Student: What is the target, and where does the binder sit?

Tutor: It is an M24 family metallopeptidase from Dorea, possibly just one domain of it. The site is a beta strand and the loops around it. Both the structures and the effects we discuss are model-based predictions, untested by experiment.

Student: Here is the target sequence: MGGEKYGLNISMTRMVYFVPVPEEIKGRMQKTQKIFAAMQNLMKDGMSYQAYFRKVQELYAKEGCPEEWKMHHQGGPTGYGCREFTVTPETKGVIKKNQAYAWNPTIAGTKCEETTFLTDKGVGIFTRTKAWPCTVIETEYGSCSVADILYIKNE

And the starting minibinder, 66 residues long: LEESEFEIVLLDDDDDRMRVWRLEDGALMVDLNFRADDDDDLDDILRLVRRRLKEMKRERRERRRR

The two are predicted to dock like this:
């Protein structure tokens, strides 16, 4: 057995507050979670990254944040032997079945990122865990369980 | 913005990172980048992350008191 690395390259983000979560932040996070959930359900085998990115831009606009996609990258594919790359409006290539992705939509002060994969039955979430608060987000494209903000009380 | 990097012991890999970005209003954005296989338990990993976050909070309070 050689000294090669094994396992899927995982990227994920979790939001934490040590004070009660401000209502403004809850509202932004809900928008970010909706964009993330729609992004999972819009993935189709063979869909170009450019077409996908245009849909992502529409999702931001729908949430009243048409410029926020410019403030951070949106993520991209990840793999077992390769480092991930990020998708831009100019990225060539297509979304592939049985490929892992780490999409990370962001609206100022909030970010939602999981490592997921596209199957014949839809999107599986590799980074789902019971050790973090999660909520189910419904969109016009389908539903998705997403991580929520964790509030850690002081003593 | 403060950044702190930590090796996630359970993964035993030099490339594993926990990055913590301190945001306004006491929020933290925690980015995790690591390799996982069938033997890894994500619940255990996230429990360790939560424990480390509490430790970082305590260490910061102690530093401010000095």

How do they meet?

Tutor: The binder's second strand pairs with the target strand running from Asn9 to Tyr17, while its helix lies against target residues including Thr129, Trp132 and Ile152. Every substitution is in the binder, and each mutant is compared with the parent, the best design so far.

Student: Binder Leu28 pairs with target Val16 and touches Phe18. In the helix, Leu46 rests on target Met12 and Trp132, and Arg50 contacts Ala131, Trp132 and Leu150. What happens if we go with p.Leu28Ile, p.Leu46Phe and p.Arg50Ala?

Tutor: Predicted binding gets weaker, and no reliable pose emerges. Alanine cannot reach as far as arginine, which may cost contacts, but the three substitutions cannot be judged separately.

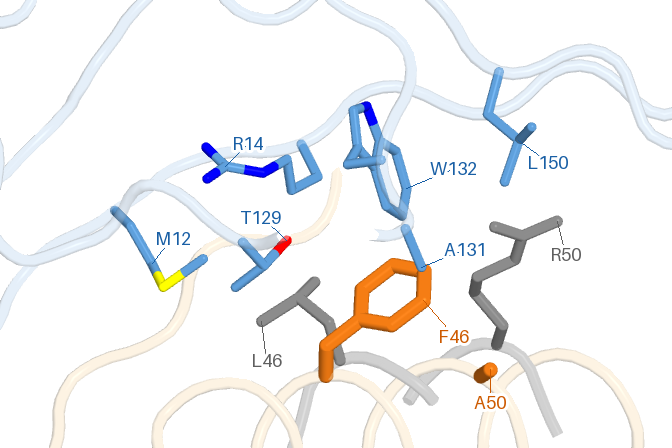
Binder p.Leu46Phe and p.Arg50Ala near target Met12, Ala131, Trp132 and Leu150, with old side chains gray, new ones orange and target residues blue. The close-ups each come from a single predicted structure, whose polar contacts are dashed; the description keeps to bonds found in a majority of the models.

Student: Binder Asn33 hydrogen-bonds to target Ser11. Which way does p.Asn33Lys shift affinity?

Tutor: Neither way; predicted affinity is about unchanged, so the parent stays. Lysine only grazes target Ile10 and Ser11, suggesting that the hydrogen bond is dispensable.

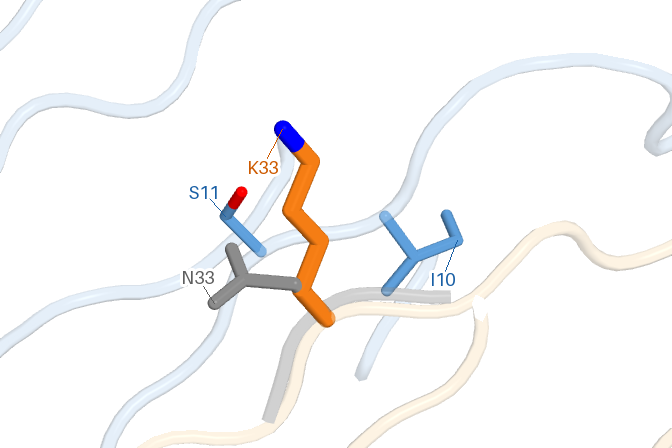
Binder p.Asn33Lys beside target Ile10 and Ser11.

Student: Binder Gly26, in a loop, hardly reaches target Val16, Tyr17 and Phe18. Would p.Gly26Ala bind less well than the parent?

Tutor: No, it is predicted to bind better, and becomes the parent. Ala26 forms a backbone hydrogen bond with target Phe18 and packs against Val19. Being less flexible than glycine, alanine probably steadies the loop and extends the strand pairing.

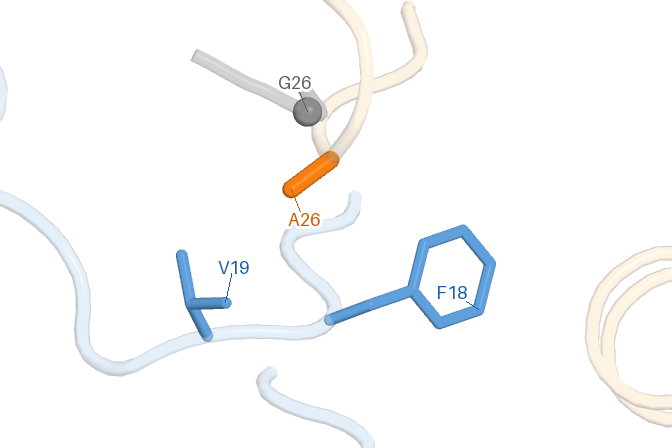
Binder p.Gly26Ala with target Phe18 and Val19.

Student: Binder Leu32 pairs with and packs against target Met12, Arg35 hydrogen-bonds to the backbone of target Gly7 and Tyr80, and Asp37 brushes Gly7. After p.Leu32Phe, p.Arg35Lys and p.Asp37Ile, does binding go down?

Tutor: Yes, predicted binding falls steeply, with no dependable pose. Lysine may not reproduce arginine's hydrogen bonds, and isoleucine may suit the loop poorly, but neither idea is isolated here.

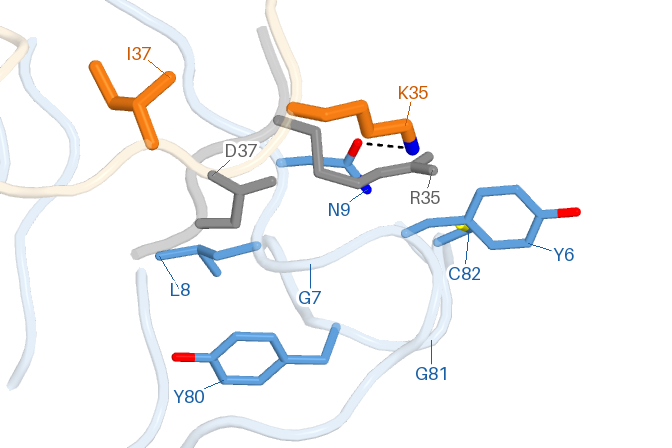
Binder p.Arg35Lys and p.Asp37Ile near target Tyr6, Gly7 and Tyr80.

Student: Binder Val30 pairs through its backbone with target Arg14. Does p.Val30His retain, exceed or fall short of the parent's binding?

Tutor: It falls far short in the prediction, and cannot be placed with confidence. Valine is compact and favors strands; a larger, polar ring probably fits badly beside target Arg14 and Val16.

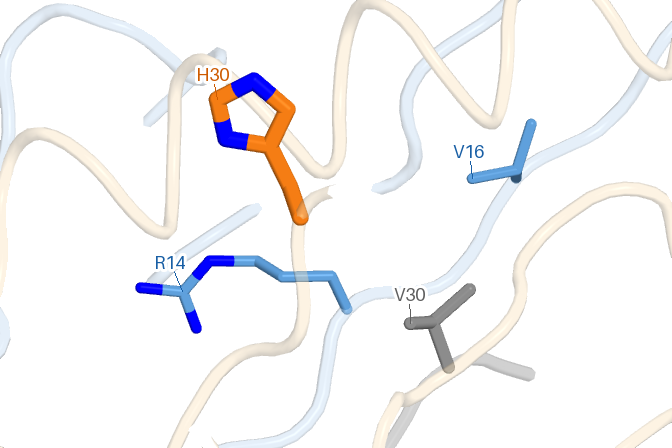
Binder p.Val30His, laid onto the parent's pose, with target Arg14 and Val16.

Student: Binder Met29 lies against target Thr13, Thr110 and Lys111, Ala36 pairs with target Leu8, and Arg61 just reaches target Glu155. What happens with p.Met29Val, p.Ala36Gly and p.Arg61Tyr?

Tutor: Binding likely goes down sharply, and the pose becomes uncertain. Valine lacks methionine's reach and glycine could loosen the end of the strand, though any of the three could be responsible.

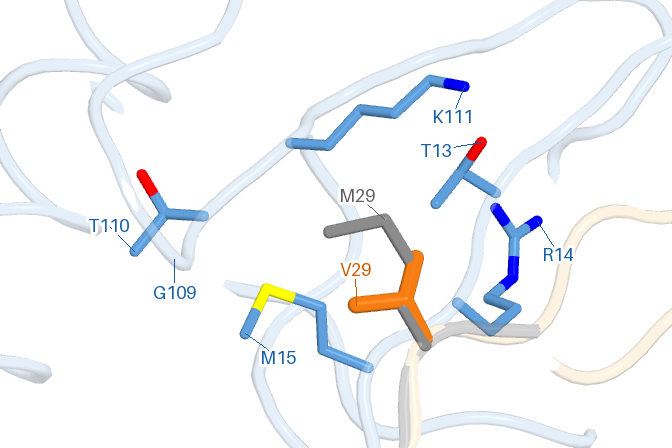
Binder p.Met29Val near target Thr13, Thr110 and Lys111.

Student: Back to binder Leu32, on target Met12. What if we go with p.Leu32Ile alone?

Tutor: Nothing much; modelled binding is roughly unchanged, and we keep the parent. Isoleucine preserves both the backbone pairing and the packing on Met12, so a similar hydrophobic side chain seems to serve equally well.

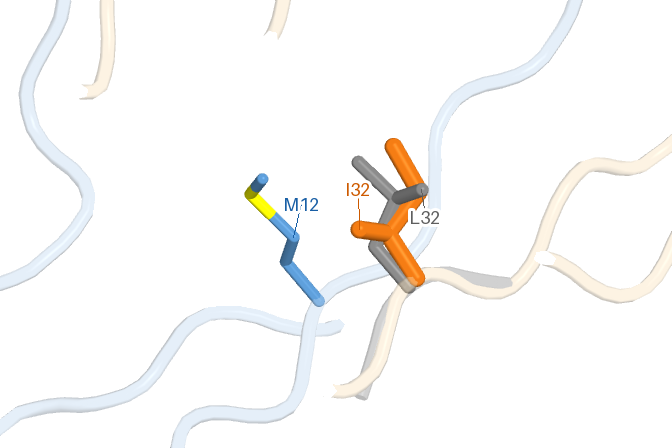
Binder p.Leu32Ile against target Met12.

Student: Binder Ala36 has its backbone hydrogen bond with target Leu8. In which direction does p.Ala36Leu move affinity?

Tutor: Upward; predicted affinity rises, and this mutant is the new parent. Leu36 keeps that bond and also packs against target Ile10. The longer side chain probably covers hydrophobic surface that alanine leaves open.

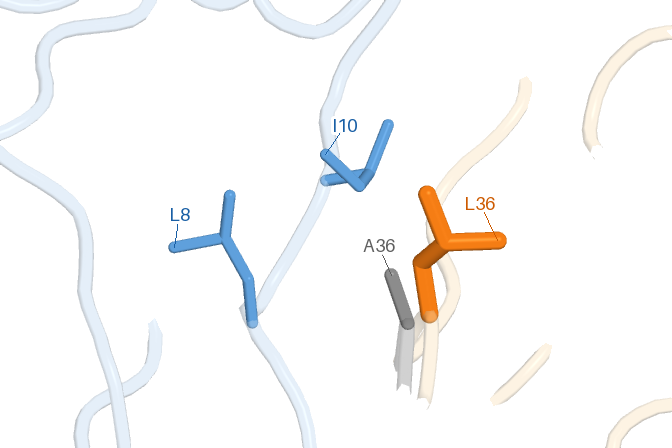
Binder p.Ala36Leu with target Leu8 and Ile10.

Student: Binder Leu28 contacts target Val16 and Phe18, Lys54 rests on target Ile152, and Arg60 has no lasting target contact. Would a mutant with p.Leu28Tyr, p.Lys54Arg and p.Arg60Tyr bind less well?

Tutor: No, it is expected to bind better, and all three are carried forward. Tyr28 keeps leucine's contacts, Arg54 only skims Ile152, and Tyr60 now packs on target Phe18, as does binder Met56. Enclosing that aromatic ring more fully is a plausible reason, though the credit belongs to the set.

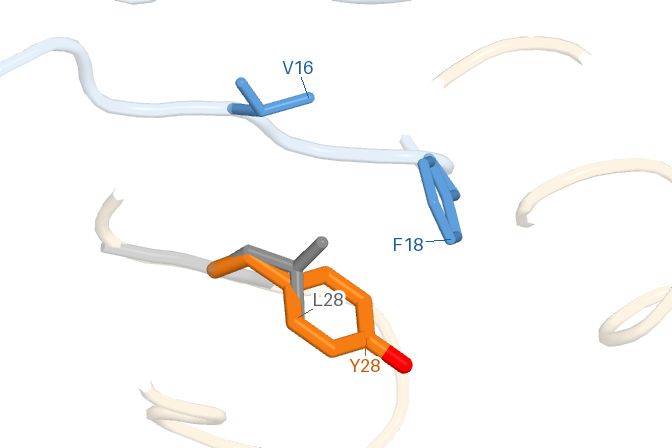
Binder p.Leu28Tyr with target Val16 and Phe18.

Student: Binder Leu32 still sits on target Met12. Does binding drop after p.Leu32Phe by itself?

Tutor: No, predicted binding stays level, and leucine remains. Phe32 keeps the Met12 contacts and reaches target Arg14, while binder Val30 loses its packing there, perhaps an even trade. This points toward p.Arg35Lys or p.Asp37Ile in the earlier triple mutant, although the parent has changed since.

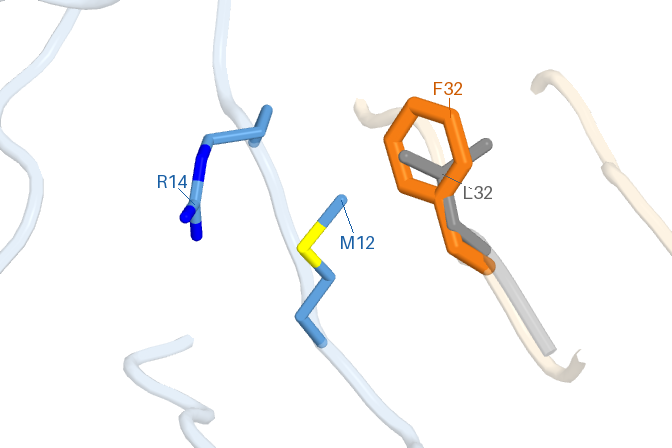
Binder p.Leu32Phe with target Met12 and Arg14.

Student: Binder Arg61 now hydrogen-bonds to and lies against target Asn154. Does p.Arg61Glu retain the parent's binding, exceed it or fall short?

Tutor: It retains it in the model, without replacing the parent. Glu61 scarcely contacts Asn154. Since the charge reverses too, this contact near the helix end apparently contributes little.

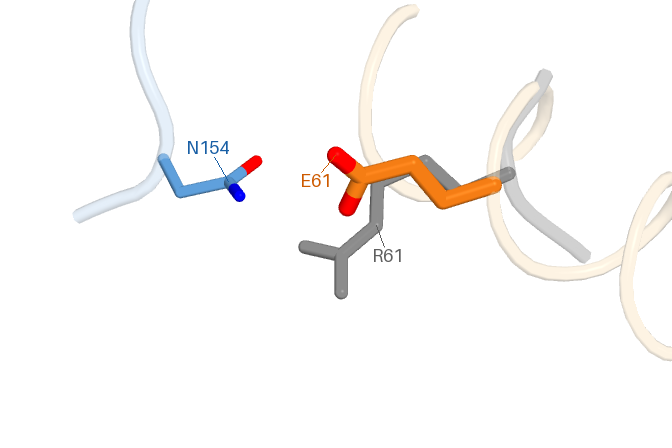
Binder p.Arg61Glu near target Asn154.

Student: Binder Leu32 and Leu46 both touch target Met12, Leu46 also meets Thr129, and Leu53 lies on target Val16 and Trp132. What happens with p.Leu32Trp, p.Leu46Trp and p.Leu53Tyr?

Tutor: Binding likely goes down a long way, and no trustworthy pose is found. Three large rings together probably overcrowd the space between the binder's strand, its helix and the target. We cannot single one out.

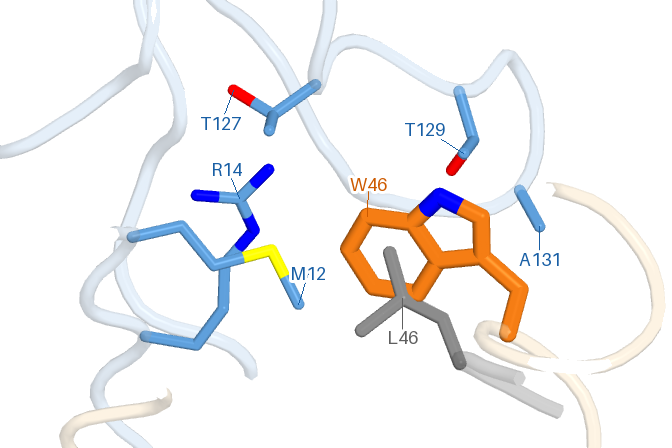
Binder p.Leu46Trp near target Met12, Arg14 and Thr129.

Student: Binder Lys57 packs against target Phe18 and Ile152, hydrogen-bonding to their backbones and to Asn154. What if we choose p.Lys57Arg?

Tutor: Predicted binding is about the same, so the parent stands. Of those contacts, Arg57 keeps only the packing on Phe18. The hydrogen bonds may add little, or new packing of binder Leu46 on target Trp132 may compensate.

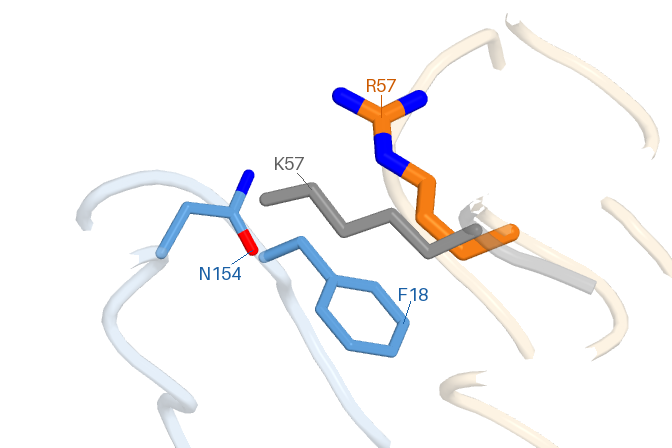
Binder p.Lys57Arg with target Phe18 and Asn154, the parent laid onto the mutant's pose.

Student: Binder Asp43, in the helix, hydrogen-bonds to target Thr129 and the backbone of Lys130, and packs against both and Ala131. Which way does p.Asp43Ala shift affinity?

Tutor: Downward; affinity likely drops, so aspartate stays. Ala43 makes only glancing contact with Thr129 and Ala131. The carboxylate probably anchors the helix to this target loop, which a methyl group cannot do.

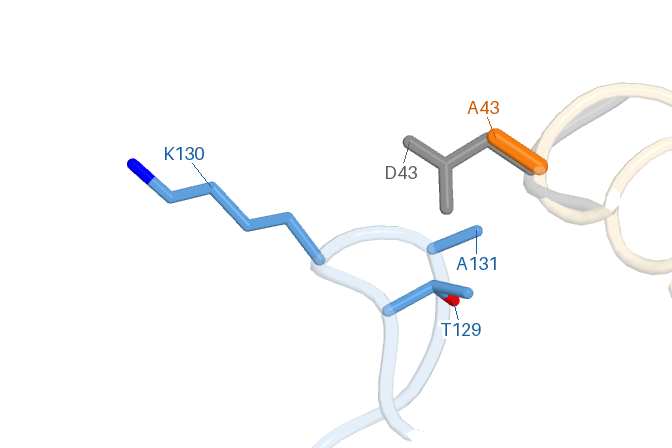
Binder p.Asp43Ala beside target Thr129, Lys130 and Ala131.

Student: Binder Tyr28 pairs with target Val16 and touches Phe18. Would the reversion p.Tyr28Leu bind less well?

Tutor: No, it is predicted to bind about as well, and the parent keeps tyrosine. Leucine makes the same contacts. The earlier gain therefore probably owes more to Tyr60 or Arg54, and the contacts favor Tyr60.

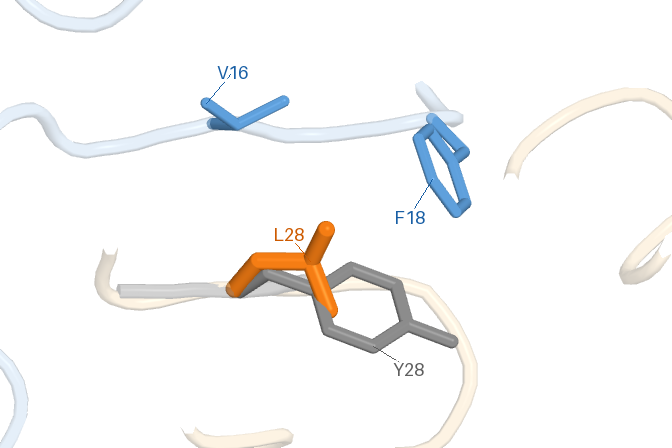
Binder p.Tyr28Leu with target Val16 and Phe18.

Student: Binder Asp37, in a loop, only brushes target Tyr6 and Gly7. Does binding go down after p.Asp37Glu?

Tutor: No, computed binding holds level, and the parent is unchanged. Glu37 keeps the charge and merely grazes Gly7, so the extra length seems to find nothing useful.

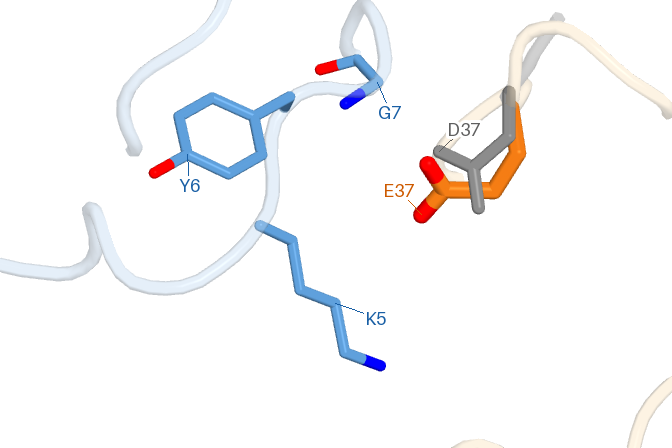
Binder p.Asp37Glu near target Lys5, Tyr6 and Gly7.

Student: Binder Asn33 still hydrogen-bonds to target Ser11. Does p.Asn33Phe match the parent, exceed it or fall short?

Tutor: It is predicted to fall far short, with no convincing pose. Lysine also gives up that hydrogen bond and is tolerated, so the likelier problem is a rigid, hydrophobic ring at a polar spot.

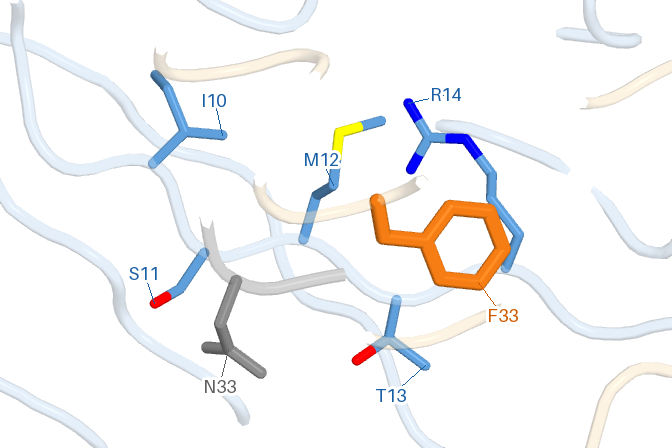
Binder p.Asn33Phe, laid onto the parent's pose, near target Ile10, Ser11 and Thr13.

Student: Binder Asp31 hydrogen-bonds to target Thr13, forms a salt bridge with Lys111 and sits close to Glu113. What happens with p.Asp31His?

Tutor: Binding likely goes up, and this mutant becomes the parent. His31 loses the salt bridge but hydrogen-bonds to target Thr13, Glu113 and the backbone of Met12. Replacing repulsion between two carboxylates with a hydrogen bond probably outweighs the loss.

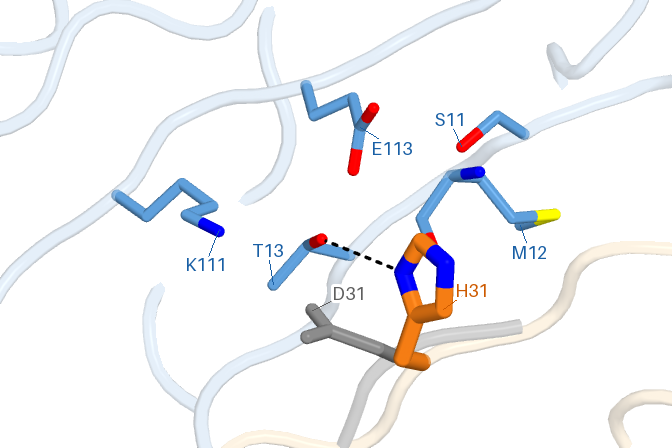
Binder p.Asp31His with target Met12, Thr13, Lys111 and Glu113.

Student: Which design is best overall?

Tutor: That one, carrying p.Gly26Ala, p.Leu28Tyr, p.Asp31His, p.Ala36Leu, p.Lys54Arg and p.Arg60Tyr. It is predicted to bind far better than the starting design, with a confidently modelled interface.

Its sequence is: LEESEFEIVLLDDDDDRMRVWRLEDAAYMVHLNFRLDDDDDLDDILRLVRRRLREMKREYRERRRR

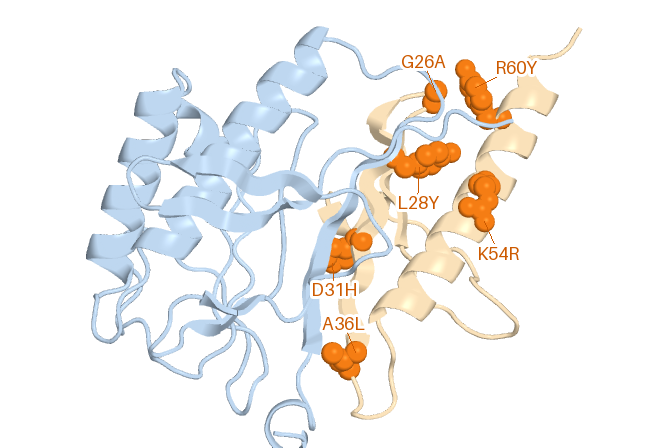
The final complex, with the target pale blue, the binder pale orange and side chains that differ from the start as orange spheres.

Student: So what does this target want from a binder?

Tutor: The predictions favor a strand paired along target Leu8 to Phe18, with alanine at binder position 26 and leucine at 36, reaching target Ile10, at its ends. In between, they favor leucine or tyrosine at 28, compact valine at 30, and a hydrophobic residue at 32 against target Met12. On the strand's other face, histidine at 31 suits target Glu113 better than aspartate does, and position 33 accepts asparagine or lysine.

In the binder's helix, they favor Asp43 hydrogen-bonding to the target loop at Lys130. The best design also has Leu46, Arg50 and Leu53 around target Trp132, and Met56, Lys57 and Tyr60 around target Phe18, though their individual contributions are less certain. Binder positions 37 and 61 tolerate glutamate.

The predictions argue against histidine at binder position 30, phenylalanine at 33, alanine at 43, and crowding positions 32, 46 and 53 with large aromatic rings all at once.